# Side-chain changes in a minibinder against a DUF1456 family protein

The target was a DUF1456 family protein from Pasteurellaceae, possibly a single domain of it: MNINLFDMTNNEIFNHLLFLTGLNNDDEKLIALLASQGLEVNKSQIRRWRRKIDHPQGRAIPDEVFQAFFRVLFNQKNKDRNFCSFPIN

The starting design was a 74-residue minibinder: MENPILKILRIIAKQLPDKSGYISELEKVANRGDKKGFFELAKSIKKAADGSNLEKFKNEIDLLISFVAYVESQ

A model of the two together, with the target as the first chain:
């Protein structure tokens, strides 16, 4: 059995991580967190980055935003050990 | 198109390059598709980092294994 060896686009990773962290329900929080990394984004951009690349309204998440998104997640995890705690049994 | 585990490991490596040996071993296991081996190695690395100046690395690995478990549950 292969661990997530299917190719995923950055958009798919972004969308899954939003669900894992609960940020999928709080665009304002995500926008503020990305602003703390020097990136101004809006809800329309976030919506487009959550879509698959081949969706008519989908757009590839820029590498700069994708990298900043991980800095946001790692910073939140460092503040709160229960951030992104998915049960593993 | 890249394996999502390898993409995330590259991001972690950019932040913590002095941990490249651990990251390289995780990459090898992920490339083999060895799920059990990946989780076992990741847990072992976390335990080795426990109570040390590697706490940030431990948190990044925690996020990675949570992501993998989440995606598998979908």

The site combined a largely hydrophobic helical surface, including the target's Ile13, Leu17, Phe70 and Phe74, with polar Lys77 and Asn78 and loops near both chain ends. The starting binder met it with helices 1 and 4. All structures and binding effects described here were predicted, and none was measured. Each trial was compared with the incumbent, the best design up to that point.

## Trial 1: M1S/K35Q

M1S/K35Q amounted to a large upgrade in predicted binding. In binder helix 3, Lys35 had only grazed the target's Met1, whereas Gln35 packed against target Asn4 and Leu5 and hydrogen-bonded to the Leu5 backbone. Binder Ser1 gave up methionine's faint contacts. The pose shifted, bringing binder Ile5 onto target Leu5 and Ile8 onto target Phe74, while binder Lys7 lost its hydrogen bonds. An amide suits an exposed backbone and may have anchored this pose, though neither change was tested alone. Both were carried forward in the new incumbent.

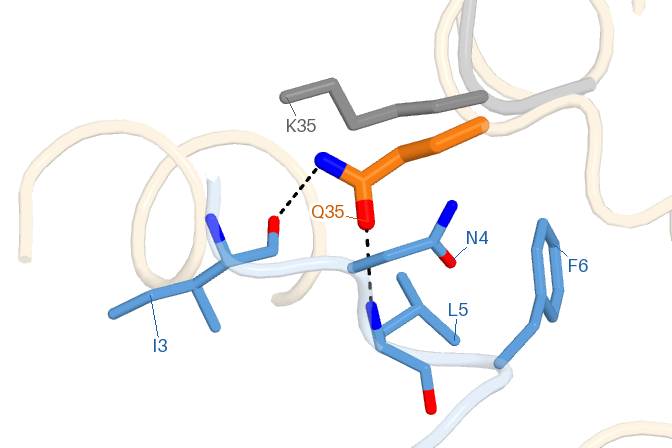
K35Q near target Asn4, Leu5 and Phe6, with the old binder laid onto the new pose, the old side chain gray, the new one orange and target residues blue. Dashes in these pictures mark polar contacts in a single prediction; only those that persist from model to model count as bonds in the text.

## Trial 2: N3W/K56H

With N3W/K56H, predicted affinity fell. Binder loop residue Asn3 had brushed target Phe6, and Trp3 lay against target Leu5, Phe6 and Ile13. His56, in binder helix 4, just reached target Asn78. However, the binder's Pro4, Ile5 and Ile8 each lost hydrophobic contact, suggesting that the bulky indole displaced existing packing. The incumbent stayed.

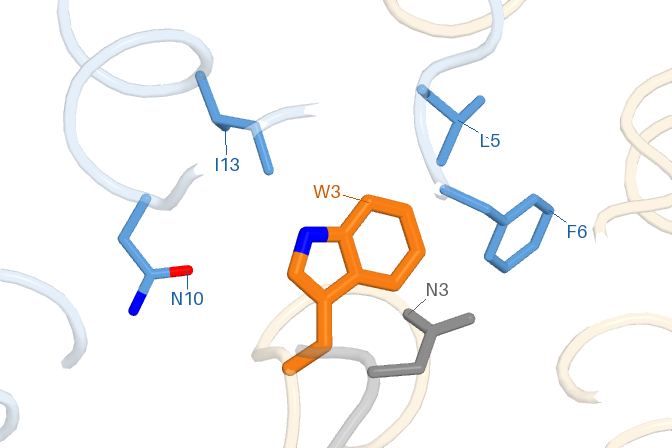
N3W beside target Leu5, Phe6 and Ile13, with the old binder laid onto the new pose.

## Trial 3: N59T/A69W

Introducing N59T/A69W sharply lowered predicted affinity. In binder helix 4, Asn59 had hydrogen-bonded to target Asn78, and Ala69 had rested on target Phe86. The variant could not be placed confidently, so its contacts offered no explanation. Losing the amide or crowding Phe86 were both possible causes, and the pair was discarded.

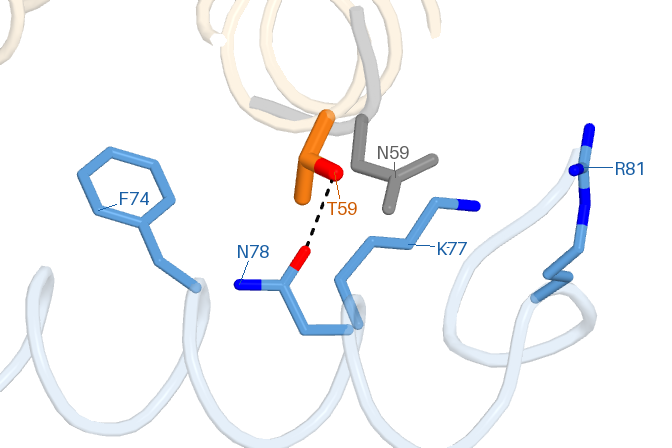
N59T with target Phe74, Lys77, Asn78 and Arg81.

## Trial 4: S66M/V68A

S66M/V68A was roughly neutral for predicted binding. In binder helix 4, Met66 traded serine's hydrogen bond to the target's Cys84 backbone for packing against target Cys84, Phe86 and Ile88. Binder position 68 only skimmed target Leu5, before and after. The added hydrophobic contact may have offset the lost bond, and the incumbent remained.

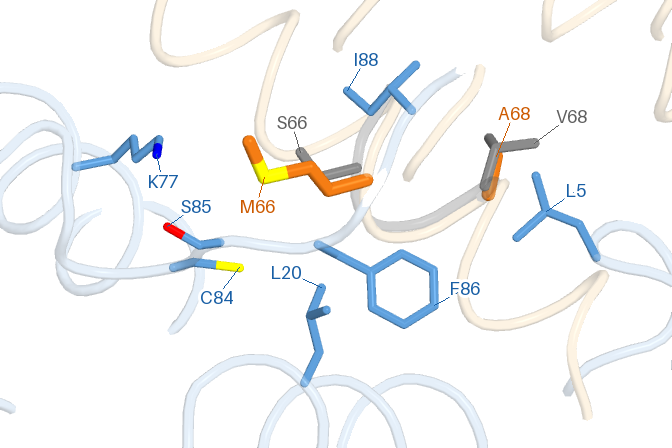
S66M/V68A with target Leu5, Cys84, Phe86 and Ile88.

## Trial 5: F38H/V68L

With F38H/V68L, modelled affinity dropped. Phe38, in binder helix 3, had packed against target Phe6, but the smaller, more polar His38 merely grazed target Leu5. Binder Leu68 reached Leu5 better than valine had, while binder Gln35 lost its packing on target Asn4. The hold on the target's N-terminal segment seemed to loosen, and neither change was kept.

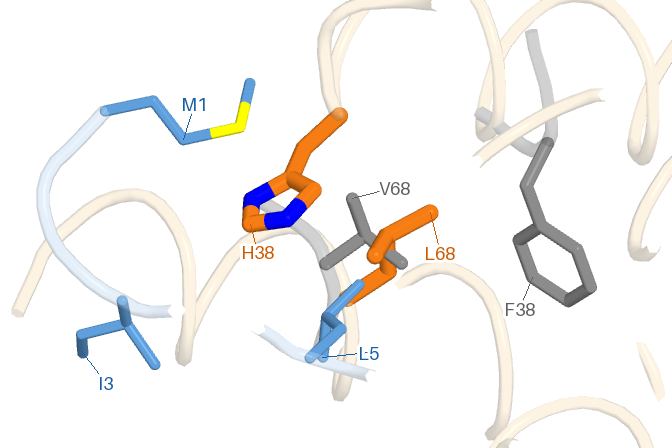
F38H/V68L near target Met1, Ile3 and Leu5, with the old binder laid onto the new pose.

## Trial 6: F38H/N59S

Introducing F38H/N59S greatly reduced predicted affinity. This time binder His38 packed against target Leu5 and Phe6, and binder Ser59 preserved the hydrogen bond to target Asn78. Yet the pose moved, restoring binder Lys7's original hydrogen bonds and pulling binder Ala30 off target Phe6 and Ile8 off target Phe74. This partial reversal of trial 1 may explain the loss. The incumbent held.

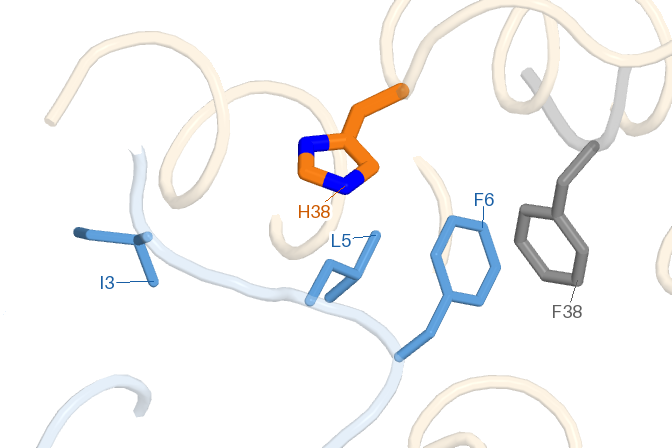
F38H near target Ile3, Leu5 and Phe6, with the old binder laid onto the new pose.

## Trial 7: V68S/Q74Y

V68S/Q74Y was a large downgrade in predicted binding. Binder Ser68 remained at the fringe of target Leu5. At the binder's C-terminus, Tyr74 kept glutamine's contact with target Ile3 and added target His16. These contacts did not account for the decline, and the variant was set aside.

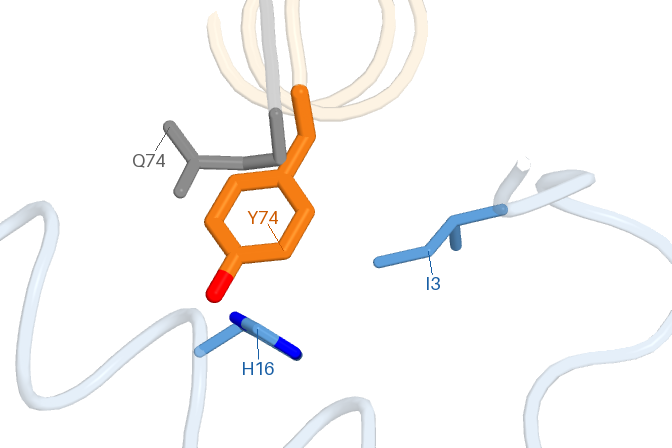
Q74Y beside target Ile3 and His16.

## Trial 8: N3G/S73M

With N3G/S73M, computed affinity fell steeply. Binder Gly3 brushed target Phe6 as asparagine had, and Met73, at the end of helix 4, packed against target Phe86 as serine had. Only a hydrogen bond from the binder's Gly33 backbone to target Asn4 disappeared. Glycine may have loosened the approach to helix 1, but the contacts revealed little. Both changes were dropped.

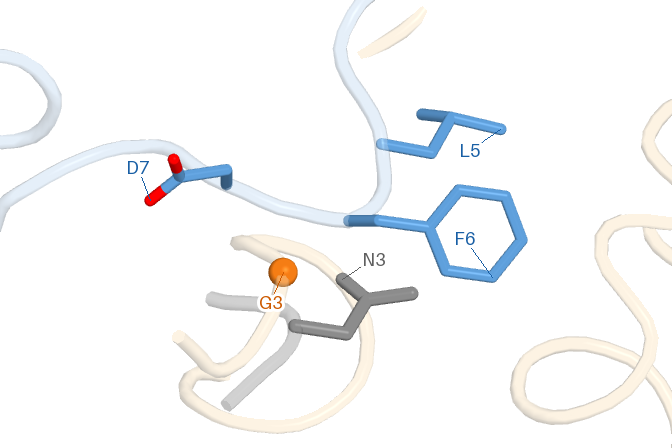
N3G near target Leu5, Phe6 and Asp7, with the old binder laid onto the new pose.

## Trial 9: F38Y/F67A

Introducing F38Y/F67A lowered predicted affinity. Binder Tyr38 kept the contact with target Phe6. In binder helix 4, Phe67 had lain across target Ile13, His16, Leu17 and Leu20, whereas Ala67 made only glancing contacts. Vacating that largely hydrophobic patch was the likelier cause, although binder Ala30 and Gln35 also lost packing near Tyr38. The incumbent stood.

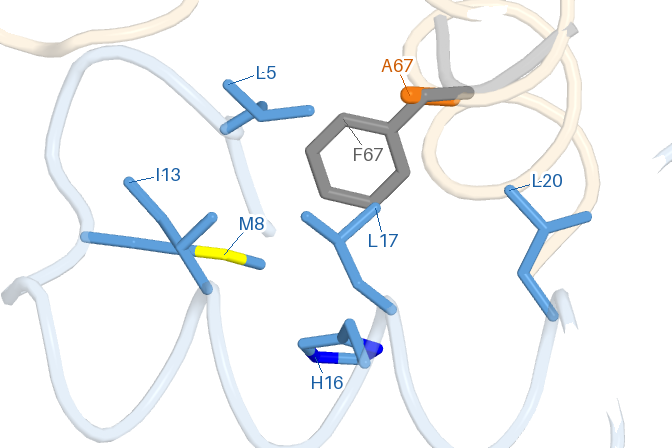
F67A facing target Ile13, His16, Leu17 and Leu20.

## Trial 10: Q35M/E60D

Q35M/E60D proved a major setback for predicted binding. Binder Met35 still packed against target Asn4 and Leu5 but lacked the amide that had bonded to the Leu5 backbone. In binder helix 4, Asp60 touched target Phe74 as glutamate had. The result supported a role for the Gln35 hydrogen bond, though aspartate's shorter reach and weaker helix preference could also have contributed. The pair was not adopted.

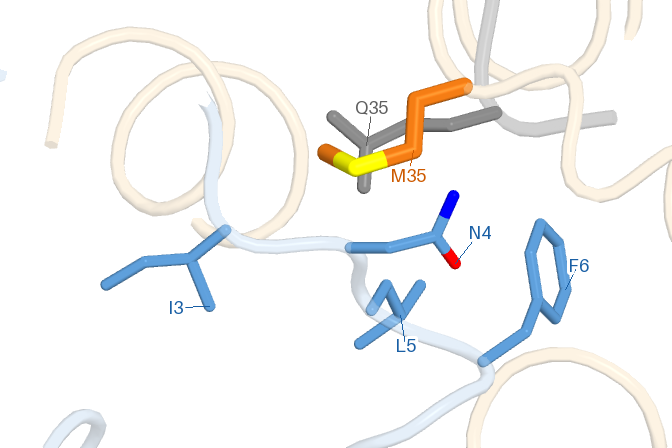
Q35M beside target Asn4, Leu5 and Phe6.

## Trial 11: D34L/F38I

With D34L/F38I, predicted affinity dropped sharply. Binder loop residue Asp34 had grazed target Phe6, and Leu34 instead packed against target Ile13. Binder Ile38 had no stable contact where phenylalanine had met Phe6. In the shifted pose, binder Lys36 formed a salt bridge with target Asp63, but binder Pro4 and Ile8 lost hydrophobic packing. The new contacts apparently failed to compensate, and the incumbent remained.

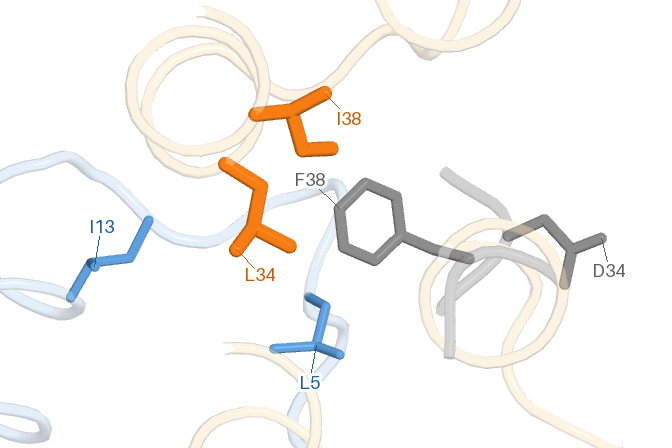
D34L/F38I with target Leu5 and Ile13, the old binder laid onto the new pose.

## Trial 12: A30Y/N59F

Introducing A30Y/N59F greatly weakened predicted binding. Ala30, in binder helix 2, had sat against target Phe6, and binder Phe59 could not replace asparagine's hydrogen bond to target Asn78. No reliable pose emerged, so crowding by either ring remained conjecture. The variant was discarded.

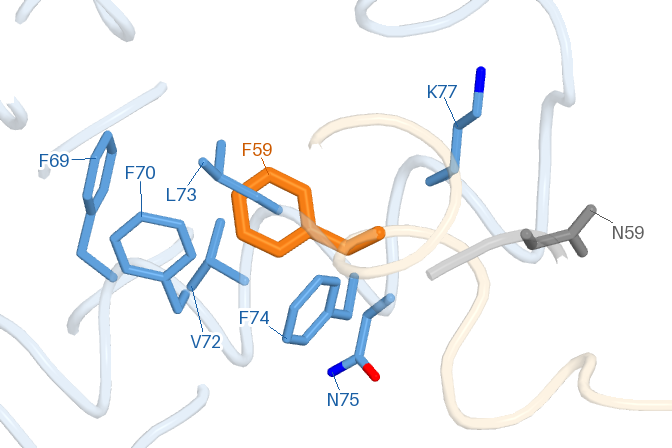
N59F near target Leu73, Phe74 and Lys77, with the variant laid onto the earlier design's pose.

## Trial 13: A30F/V71A

A30F/V71A was a large downgrade in modelled binding. Binder Phe30 reached target Phe6, which alanine had already touched. In binder helix 4, Ala71 kept valine's contact with target Ile3 but lost target Met8. The bond from the binder's Gly33 backbone to target Asn4 also went. Excess bulk at position 30, too little at 71, or both may have been responsible. The incumbent stayed.

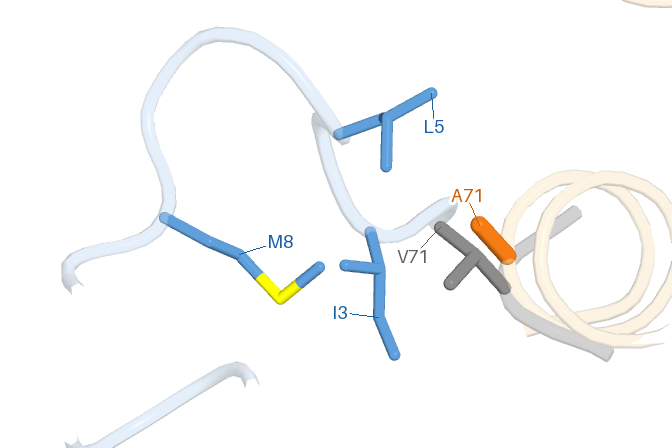
V71A with target Ile3, Leu5 and Met8.

## Trial 14: P4Q/E60Q

With P4Q/E60Q, predicted affinity declined. At the start of binder helix 1, Pro4 had packed against target Asn10, Ile13 and Phe66, and Gln4 retained only Asn10. Binder Gln60 gave up glutamate's charge but still touched target Phe74. Proline's compact nonpolar ring probably suited its patch better than a flexible polar chain. Neither change was retained.

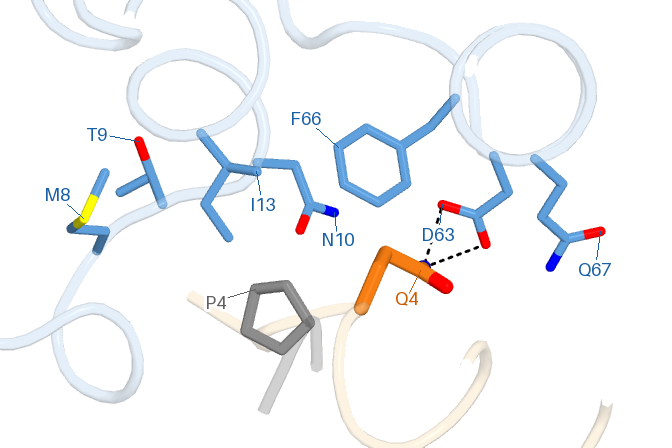
P4Q near target Asn10, Ile13 and Phe66.

## Trial 15: N31E/L54S

Introducing N31E/L54S raised predicted affinity. Neither position 31, in binder helix 2, nor 54, in helix 4, touched the target consistently before or after. Elsewhere, binder Glu60 gained a hydrogen bond to target Asn78, while the Gly33 backbone lost its bond to target Asn4. The benefit was presumably indirect, perhaps a small adjustment of the binder's helices. Both changes were carried forward in the new incumbent.

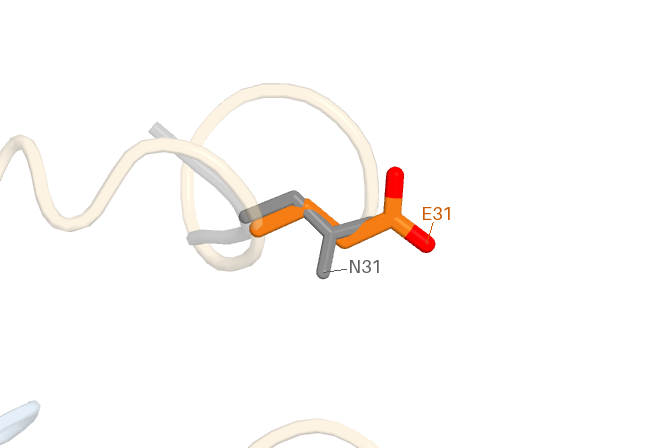
N31E, with no target residue close enough to be drawn.

## Trial 16: P4Q/V71I

P4Q/V71I was a downgrade in predicted binding. Binder Ile71 kept valine's contacts with target Ile3 and Leu5 and added target Met8 and His16. Binder Gln4 packed against target Phe66 and Phe70 but lost proline's contacts with target Thr9, Asn10 and Ile13. Binder Lys7 also lost its salt bridge to target Asp63. As in trial 14, leaving Ile13 accompanied a decline, pointing toward P4Q without isolating it. The incumbent held.

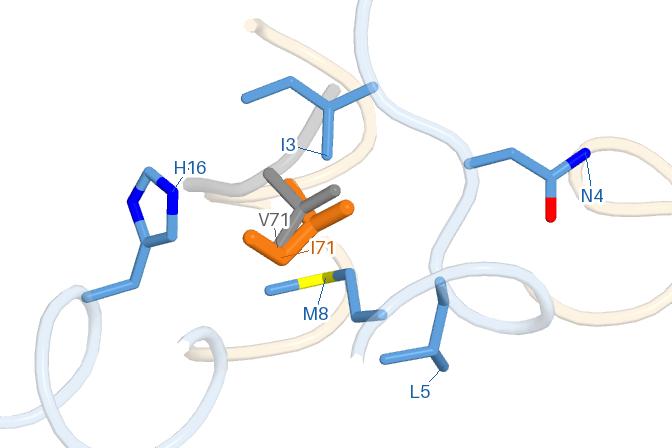
V71I with target Ile3, Leu5, Met8 and His16.

## The final design

The best design, from trial 15, carried M1S/N31E/K35Q/L54S: SENPILKILRIIAKQLPDKSGYISELEKVAERGDQKGFFELAKSIKKAADGSNSEKFKNEIDLLISFVAYVESQ

It was predicted to bind far better than the starting design, with a confidently modelled interface.

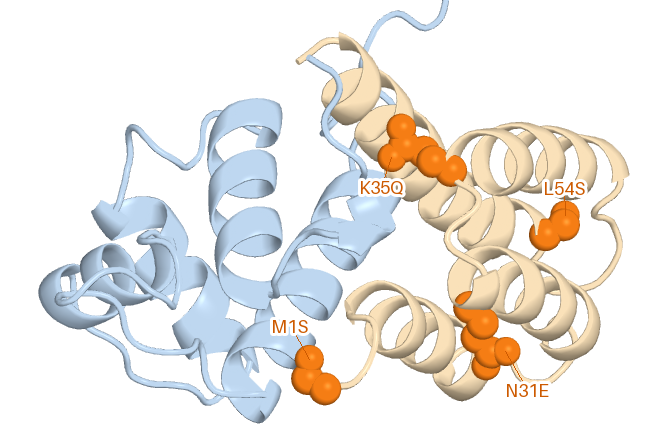
The final complex, with the target pale blue, the binder pale orange and side chains that differ from the start shown as orange spheres.

## What the target wants from a binder

The predictions favored a hydrophobic core with polar anchors at its edges, although paired changes left each position's role an inference. Binder helix 1 supplied compact nonpolar side chains: Pro4 against target Ile13 and Phe66, and Ile8, Ile11 and Ile12 around target Phe74. Helix 4 supplied Leu63 against target Leu73 and Phe74, and the large rings of Phe67 and Tyr70 over target His16 and Leu20.

At the target's N-terminal segment, the models favored binder Gln35 bonding to the Leu5 backbone, with small Ala30 and aromatic Phe38 against target Phe6. At the other edge, binder Asn59 and Glu60 bonded to target Asn78, and Asp62 paired with target Lys77. Binder position 66 appeared to accept serine or methionine.

The predictions argued against large rings at binder position 30, alanine at 67 or 71, and replacing Pro4, Gln35, Phe38 or Asn59, since every variant that did these things fared worse. Extra hydrophobic contact did not ensure better predicted binding, particularly when existing packing was lost in exchange.